Nanobody mutations against a betaproteobacterial zinc-ribbon protein

A tryptophan sits in a loop of the target, a zinc-ribbon domain containing protein from Betaproteobacteria, with the starting nanobody's CDR1 and CDR2 gathered around it. Every structure and binding effect described here is predicted by computation, and none is measured.

Target sequence: MTISIDRSQWCRRSQRTTGHYDEDATEYEGIRCKCRLCTRSFVFTAEEQKNAYEVEKRFVWYLPKHCKECASHRESIEEPTKASRQEEGVSLNPVSC

Starting nanobody: QVQLQESGGGSVQPGGSLTLSCAASGYSSSNRISGWFRQAPGKENEGVAAIDIKTGYTTYADSVKGRFTISRDNAKDTVYLRMNSLKPEDTAIYYCASIVFDRRTGRATEYWGQGTQVTVSS

The predicted pose of the binder on its target:
């Protein structure tokens, strides 16, 4: 089963770049990432990418820093006004959509 | 293995200019996003500017927009940050970073340099 890229659903800023994809890419493919908290490899799936970029309108350079299990623990401890903690990493995307 | 080396830091007076360089070696992939972060004393890391090496698309933090310019020279595998109209608030250690996406393995890997100091004071 393939997960198609609909660039018209990307946020406006994302439409001006290719992100992690070739300019002519038509389908999302899983991206293997390393969790900054547990250090295990995990996959940012094609379905998760479509949801992140087309539904949630995250900038197309976004990649998750944590696997799902570690991310769920972070969501239960929310401190949105505090400065980012060092173990969470730093995004190379200084702007959002 | 990718290695990043920053250079070009130093001390300048307010209103001055500096250009930082980030030389990369060991690339085997064509897809990467490179950029600059900075960390001031007592503050968290802050993204400053980033560039898509393949397309040349750039992004900037609001605090530096109009003053800083990120660029690349793909023949030298080097990314530059030209900093004009420097303010005391720009004082920080500046780090080069890259996210490299390897299409053959599907892996995204983040690389960081050692940092270079920029000091803006009268």

Numbering runs sequentially along each chain, without an antibody scheme. The tryptophan is target Trp61. Each round mutates the parent, the best nanobody so far.

Round 1 is Lys54Asn/Ala97Met/Arg103Phe. In CDR2, Lys54 forms a salt bridge with target Asp22; in CDR3, Ala97 grazes target Leu92 and Arg103 hydrogen-bonds to the backbone of target His20. The set is predicted to impair binding severely and is dropped. No reliable pose emerges. Losing two polar contacts may be responsible, but the mutations cannot be separated.

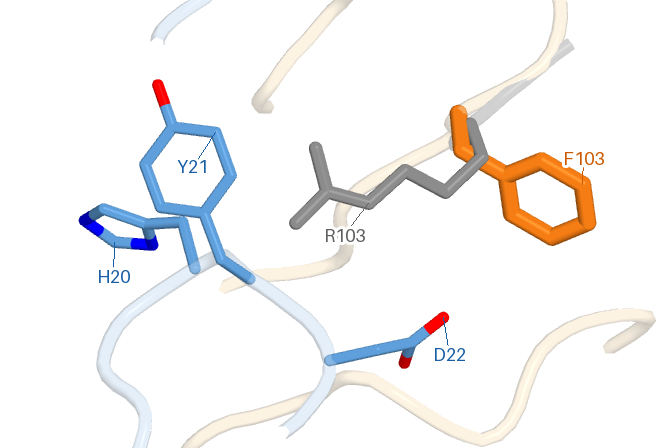
Arg103Phe near target His20, Tyr21 and Asp22, with the old side chain gray, the new one orange and target residues blue. The close-ups each come from a single predicted structure, whose polar contacts are dashed; only those that persist from model to model count as bonds in the text.

Round 2, Ile99Leu, changes a CDR3 residue that only brushes target Leu63. Predicted binding is essentially unchanged, and the parent stays. Leucine does rest against Leu63, but this exchange of similar hydrophobic side chains seems to add little.

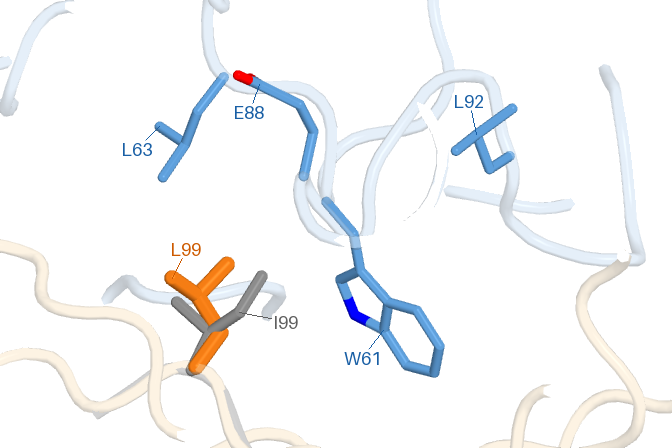
Ile99Leu with target Trp61, Leu63 and Leu92.

Round 3 tries Arg107Gln in CDR3, where the arginine lies against target Arg32 despite their like charges. The modelled interaction holds level, so Arg107 remains. Glutamine keeps the contact without the charge, suggesting that the repulsion costs little.

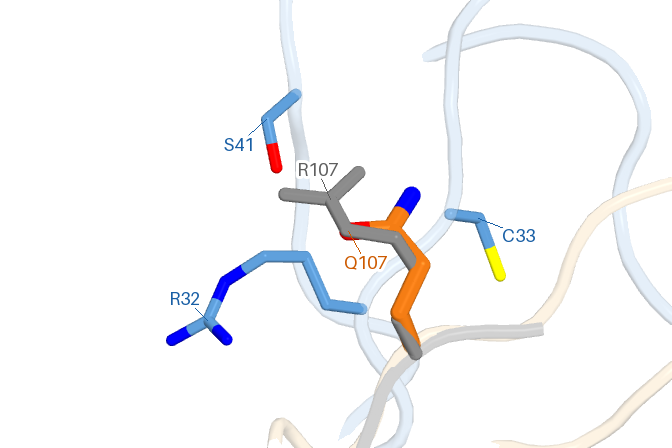
Arg107Gln beside target Arg32, Cys33 and Ser41.

Round 4 combines Tyr57Asp/Ile99Met/Glu110Gln. Tyr57 of CDR2 covers target Arg16, Thr17, Phe59 and Trp61 and hydrogen-bonds to Arg16. Ile99 skims target Leu63, and Glu110 of CDR3 pairs with target Arg36. The combination is expected to hurt badly and is discarded. The complex has no dependable pose, possibly because an aromatic contact and a salt bridge go together.

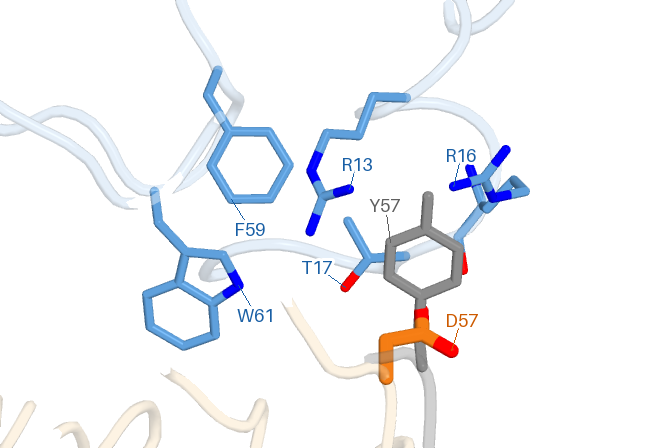
Tyr57Asp among target Arg13, Arg16, Thr17, Phe59 and Trp61.

Round 5 changes that same tyrosine alone, as Tyr57Lys. The modelled interaction gets much weaker, and the parent stands. Again no pose can be trusted. A flexible cation probably suits neither the target's aromatic rings nor its nearby Arg13 and Arg16.

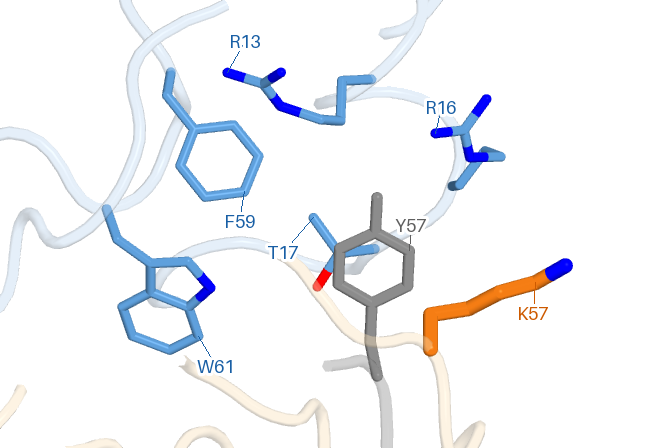
Tyr57Lys with target Arg16, Thr17, Phe59 and Trp61.

Round 6 is Thr59Glu, at a CDR2 residue touching target Phe59, Trp61 and Pro94. It is predicted to improve binding and becomes the parent. Glutamate keeps both aromatic contacts and reaches target Arg13 in a helix, forming a salt bridge that likely explains the gain. Elsewhere, binder Asp52 loses its hydrogen bond to target Thr17.

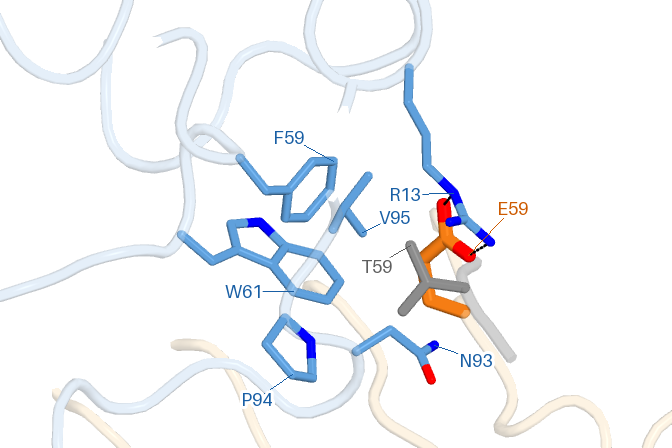
Thr59Glu with target Arg13, Phe59, Trp61 and Pro94.

Round 7 makes Tyr57Trp, where the tyrosine now rests on target Arg16, Thr17 and Trp61. The mutation is expected to hurt and is not kept. The pose shifts, and although the indole still meets Arg16 and Thr17, both it and binder Glu59 lose Trp61. The larger ring may not fit the space.

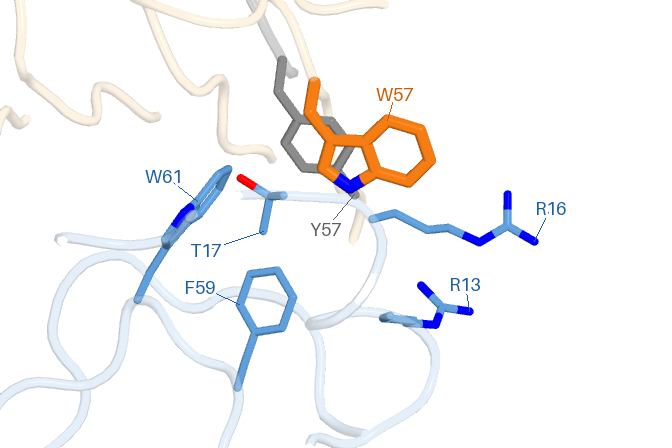
Tyr57Trp beside target Arg16, Thr17 and Trp61.

Round 8 brings Glu59Leu/Arg103Lys/Gly106Arg. Glu59 pairs with target Arg13, Arg103 now pairs with target Asp22, and Gly106 of CDR3 makes a backbone hydrogen bond with the strand at target Arg32. The modelled interaction gets stronger, and all three go forward. Leu59 trades the salt bridge for packing on target Arg13, Phe59, Trp61 and Pro94, while Lys103 retains the Asp22 pairing. Arg106 keeps the backbone bond, adds a salt bridge to target Glu29, and hydrogen-bonds to the backbone of Glu29 and Gly30. That network is a plausible source of the gain, though it is not tested alone.

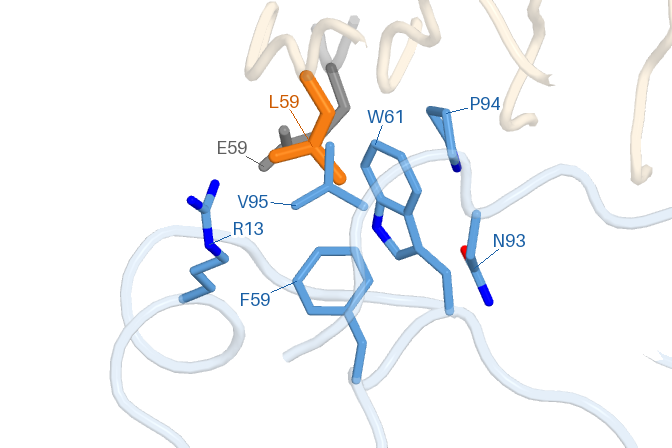
Glu59Leu with target Arg13, Phe59, Trp61 and Pro94.

Round 9 tests Ala50Phe/Ser98Thr/Arg106Tyr. Ala50 of CDR2 sits against target Trp61, Ser98 of CDR3 grazes target Leu92, and Arg106 holds target Glu29 and Gly30. The trio is predicted to impair binding and is set aside. Phe50 meets Leu92 instead of Trp61, and Thr98 makes no lasting contact. Tyr106 still touches Glu29 and bonds to the target Arg32 backbone, but lacks the arginine's salt bridge and other hydrogen bonds, a likely part of the cost.

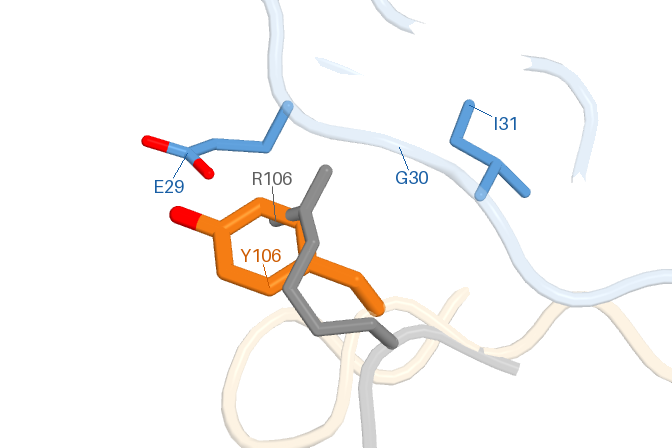
Arg106Tyr near target Glu29, Gly30 and Ile31.

Round 10 is Tyr57Ala/Leu59Ser/Ala108Pro. Tyr57 and Leu59 cover the target patch around Trp61, and Ala108 of CDR3 shares a backbone hydrogen bond with target Arg32. Predicted binding barely moves, and the parent is retained. In a shifted pose, Ala57 and Ser59 both touch Trp61, Ser59 hydrogen-bonds to target Arg13, and Pro108 adds packing against target Glu29 and Ile31. These contacts may offset the lost ring, so tyrosine is not indispensable in every setting.

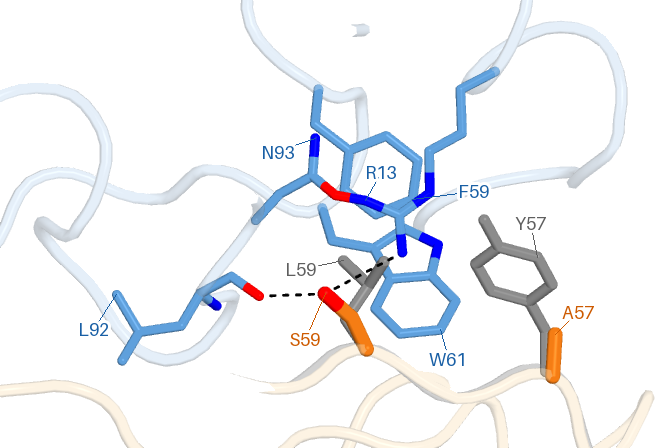
Leu59Ser and Tyr57Ala near target Arg13, Phe59 and Trp61, with the old binder laid onto the new pose.

Round 11 pairs Asp52Glu/Leu59Glu. Asp52 of CDR2 hardly reaches target Thr17, Thr18, Gly19 and Trp61, while Leu59 lies on target Arg13, Phe59, Trp61 and Pro94. The pair is expected to help and makes the new parent. Glu52 packs against Thr17 and Trp61 and hydrogen-bonds to Thr18, Trp61 and the backbone of Thr18 and Gly19. One extra methylene seems to bring the carboxylate within range. Glu59 restores the Arg13 salt bridge, so the credit may be shared.

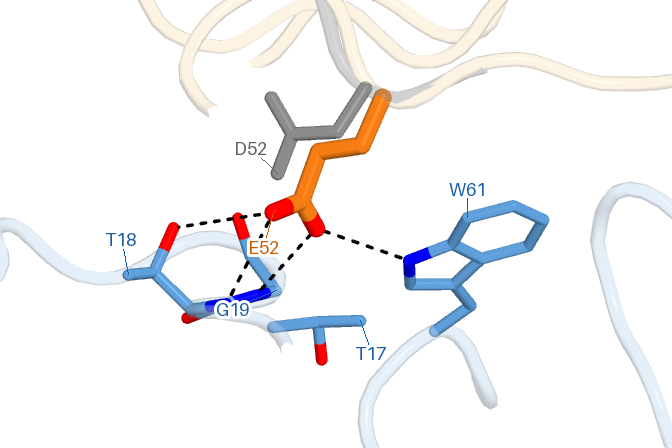
Asp52Glu with target Thr17, Thr18, Gly19 and Trp61.

Round 12 introduces Asn31Tyr/Lys54Ser/Phe101Thr. Asn31 of CDR1 hydrogen-bonds to the backbone of target His20, Lys54 pairs with target Asp22, and Phe101 of CDR3 leans on target His20 and Ile31. Together they are predicted to improve binding and are carried forward. Tyr31 lies along target His20, Tyr21 and Asp22, bonding to both the side chain and backbone of Asp22. Ser54 hydrogen-bonds to target Thr18 and Thr101 to His20, while binder Arg106 gains bonds to His20 and Tyr21. A closer polar fit to this loop probably outweighs the lost salt bridge.

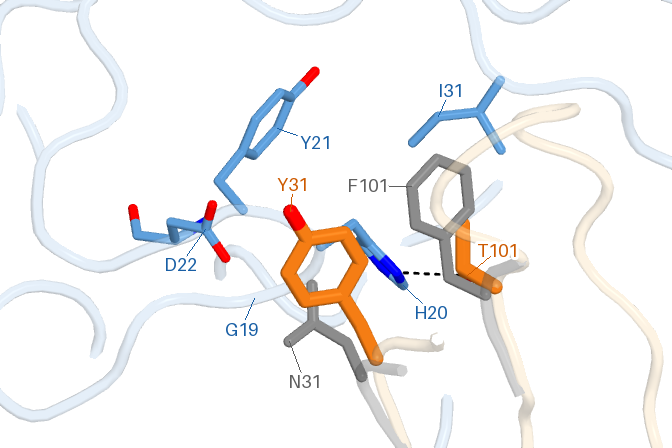
Asn31Tyr and Phe101Thr around target His20, Tyr21, Asp22 and Ile31.

Round 13 is Ala50Leu/Thr105Val/Arg106Lys. Ala50 touches target Trp61, Thr105 of CDR3 brushes target Arg32, and Arg106 links target His20, Tyr21, Glu29 and Gly30. The modelled interaction weakens, leaving the parent in place. The pose shifts, with Leu50 adding target Val90 and Leu92 and Val105 making a backbone hydrogen bond to Arg32. Lys106 keeps only its Glu29 packing and Arg32 backbone bond. Charge alone may not replace a guanidinium group, which can donate hydrogen bonds in several directions.

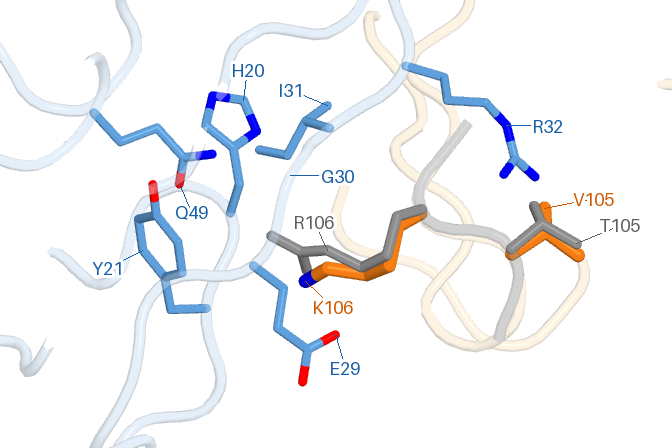
Arg106Lys and Thr105Val with target His20, Tyr21, Glu29, Gly30 and Arg32.

Round 14 tries Tyr57His/Thr101Lys/Lys103Phe. Tyr57 spans target Arg16, Thr17, Phe59 and Trp61, Thr101 bonds to target His20, and Lys103 pairs with target Asp22. The set is expected to hurt greatly and is rejected. In the displaced pose, His57 keeps only Trp61, Phe103 has no stable partner, and Lys101 takes over Asp22. Binder Tyr31 loses its packing on His20 and Tyr21, so a replacement salt bridge apparently cannot make up for the disturbed loop contacts.

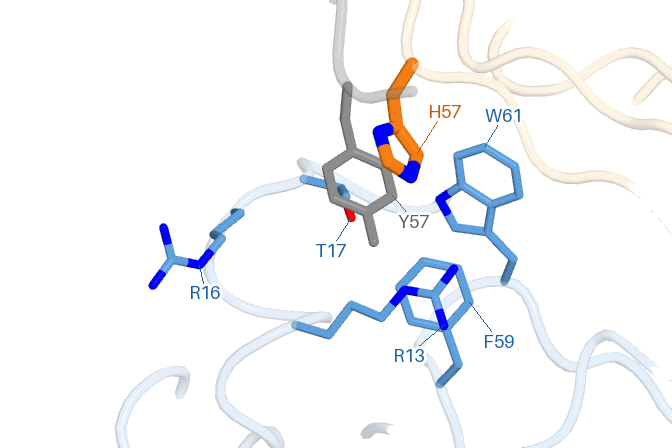
Tyr57His near target Arg16, Thr17, Phe59 and Trp61.

Round 15 combines Ser34Ala/Glu52Lys/Ala97Arg. Ser34 of CDR1 and Ala97 both skim target Leu92, while Glu52 bonds to target Thr18, Gly19 and Trp61. Predicted binding is heavily impaired, and none is kept. The nanobody adopts a different pose, with Ala34 out of steady contact and Arg97 grazing target Leu63. Lys52 finds bonds to target Thr18, Gly19 and Tyr21 but loses the one to Trp61. Turning an acceptor into a donor may be the cause, although the bulky Arg97 could also contribute.

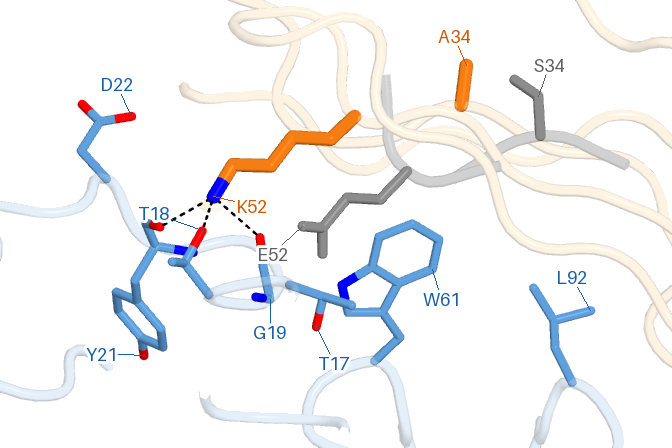
Glu52Lys and Ser34Ala with target Thr18, Gly19, Tyr21, Trp61 and Leu92.

Round 16 makes Tyr31Ile/Ile33Leu in CDR1. Tyr31 lines target His20 through Asp22, and Ile33 touches target Trp61 and Leu92. The modelled interaction gets far weaker, so the parent stays. As the pose moves, binder Ile31 makes no steady contact, and Leu33 exchanges Leu92 for target Gly19. Isoleucine has neither the tyrosine's ring nor its hydroxyl, which likely accounts for some of the loss.

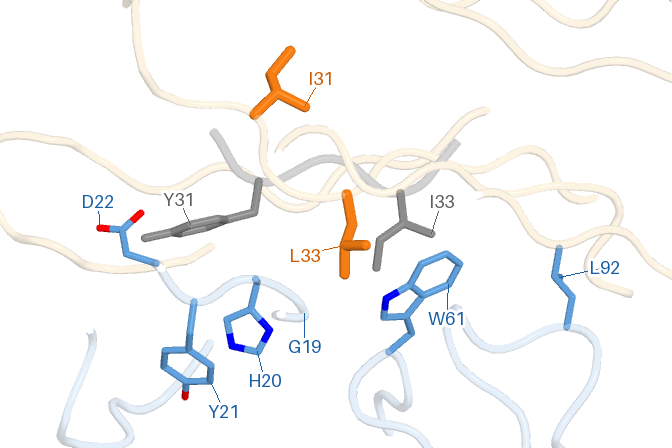
Ile33Leu and Tyr31Ile near target Gly19, His20, Asp22, Trp61 and Leu92.

Round 17 is Thr101Asp, replacing the hydroxyl that bonds to target His20. It is predicted to impair binding sharply and is dropped. Asp101 finds no lasting partner, the pose shifts, and binder Tyr31 comes away from target His20 and Tyr21. A carboxylate may be costly to bury here or repelled by target Asp22.

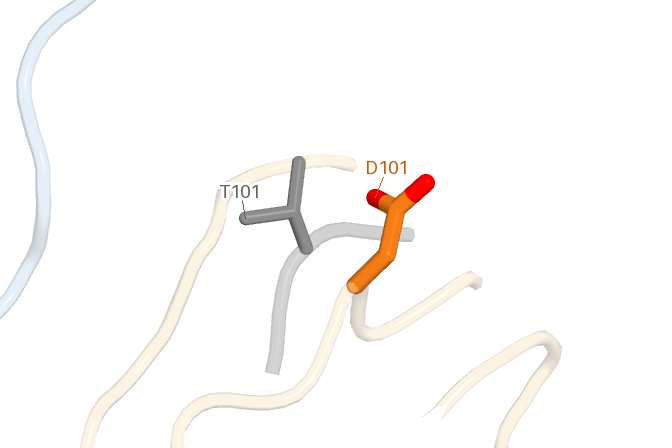
Thr101Asp with the old binder laid onto the new pose and no target residue close enough to draw.

The best design is the parent from round 12, carrying Asn31Tyr/Asp52Glu/Lys54Ser/Thr59Glu/Phe101Thr/Arg103Lys/Gly106Arg. It is predicted to bind far better than the start, and its interface is modelled with confidence.

Final nanobody: QVQLQESGGGSVQPGGSLTLSCAASGYSSSYRISGWFRQAPGKENEGVAAIEISTGYTEYADSVKGRFTISRDNAKDTVYLRMNSLKPEDTAIYYCASIVTDKRTRRATEYWGQGTQVTVSS

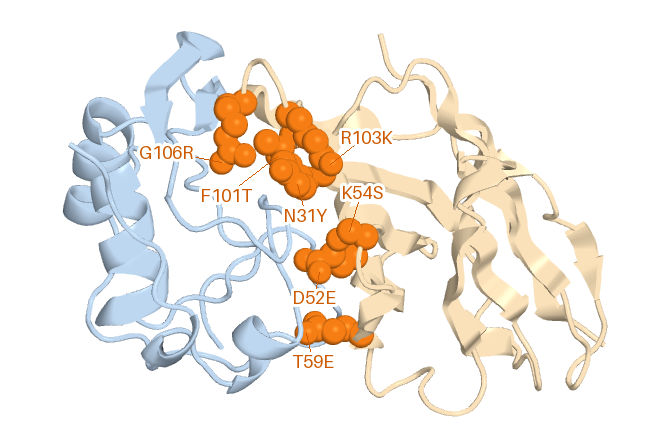
The final complex, with the target pale blue, the binder pale orange and side chains that differ from the start as orange spheres.

Around target Trp61, the predictions favor close packing from binder Ile33, a small Ala50 and Tyr57, with Glu52 long enough to bond to both the indole and the neighbouring loop. Glutamate at binder position 59 suits target Arg13, though leucine also appears in an improved design. Along target Thr18 to Asp22, they favor the ring and hydroxyl of Tyr31, small neutral hydroxyls at 54 and 101, and a positive charge at 103. Arginine at 106 ties that loop to target Glu29, beside CDR3's backbone bonds to target Arg32. Binder Phe37 and Ile99 against target Leu92, and Glu110 opposite target Arg36, round out the interface.

The clearest things to avoid are lysine or tryptophan at 57 and aspartate at 101, each predicted to hurt on its own. Bulk at 50, lysine at 52, isoleucine at 31, phenylalanine at 103 and replacement of Arg106 are also suspect, though seen only in combinations. Several of these preferences rest on grouped mutations, and all await experiment.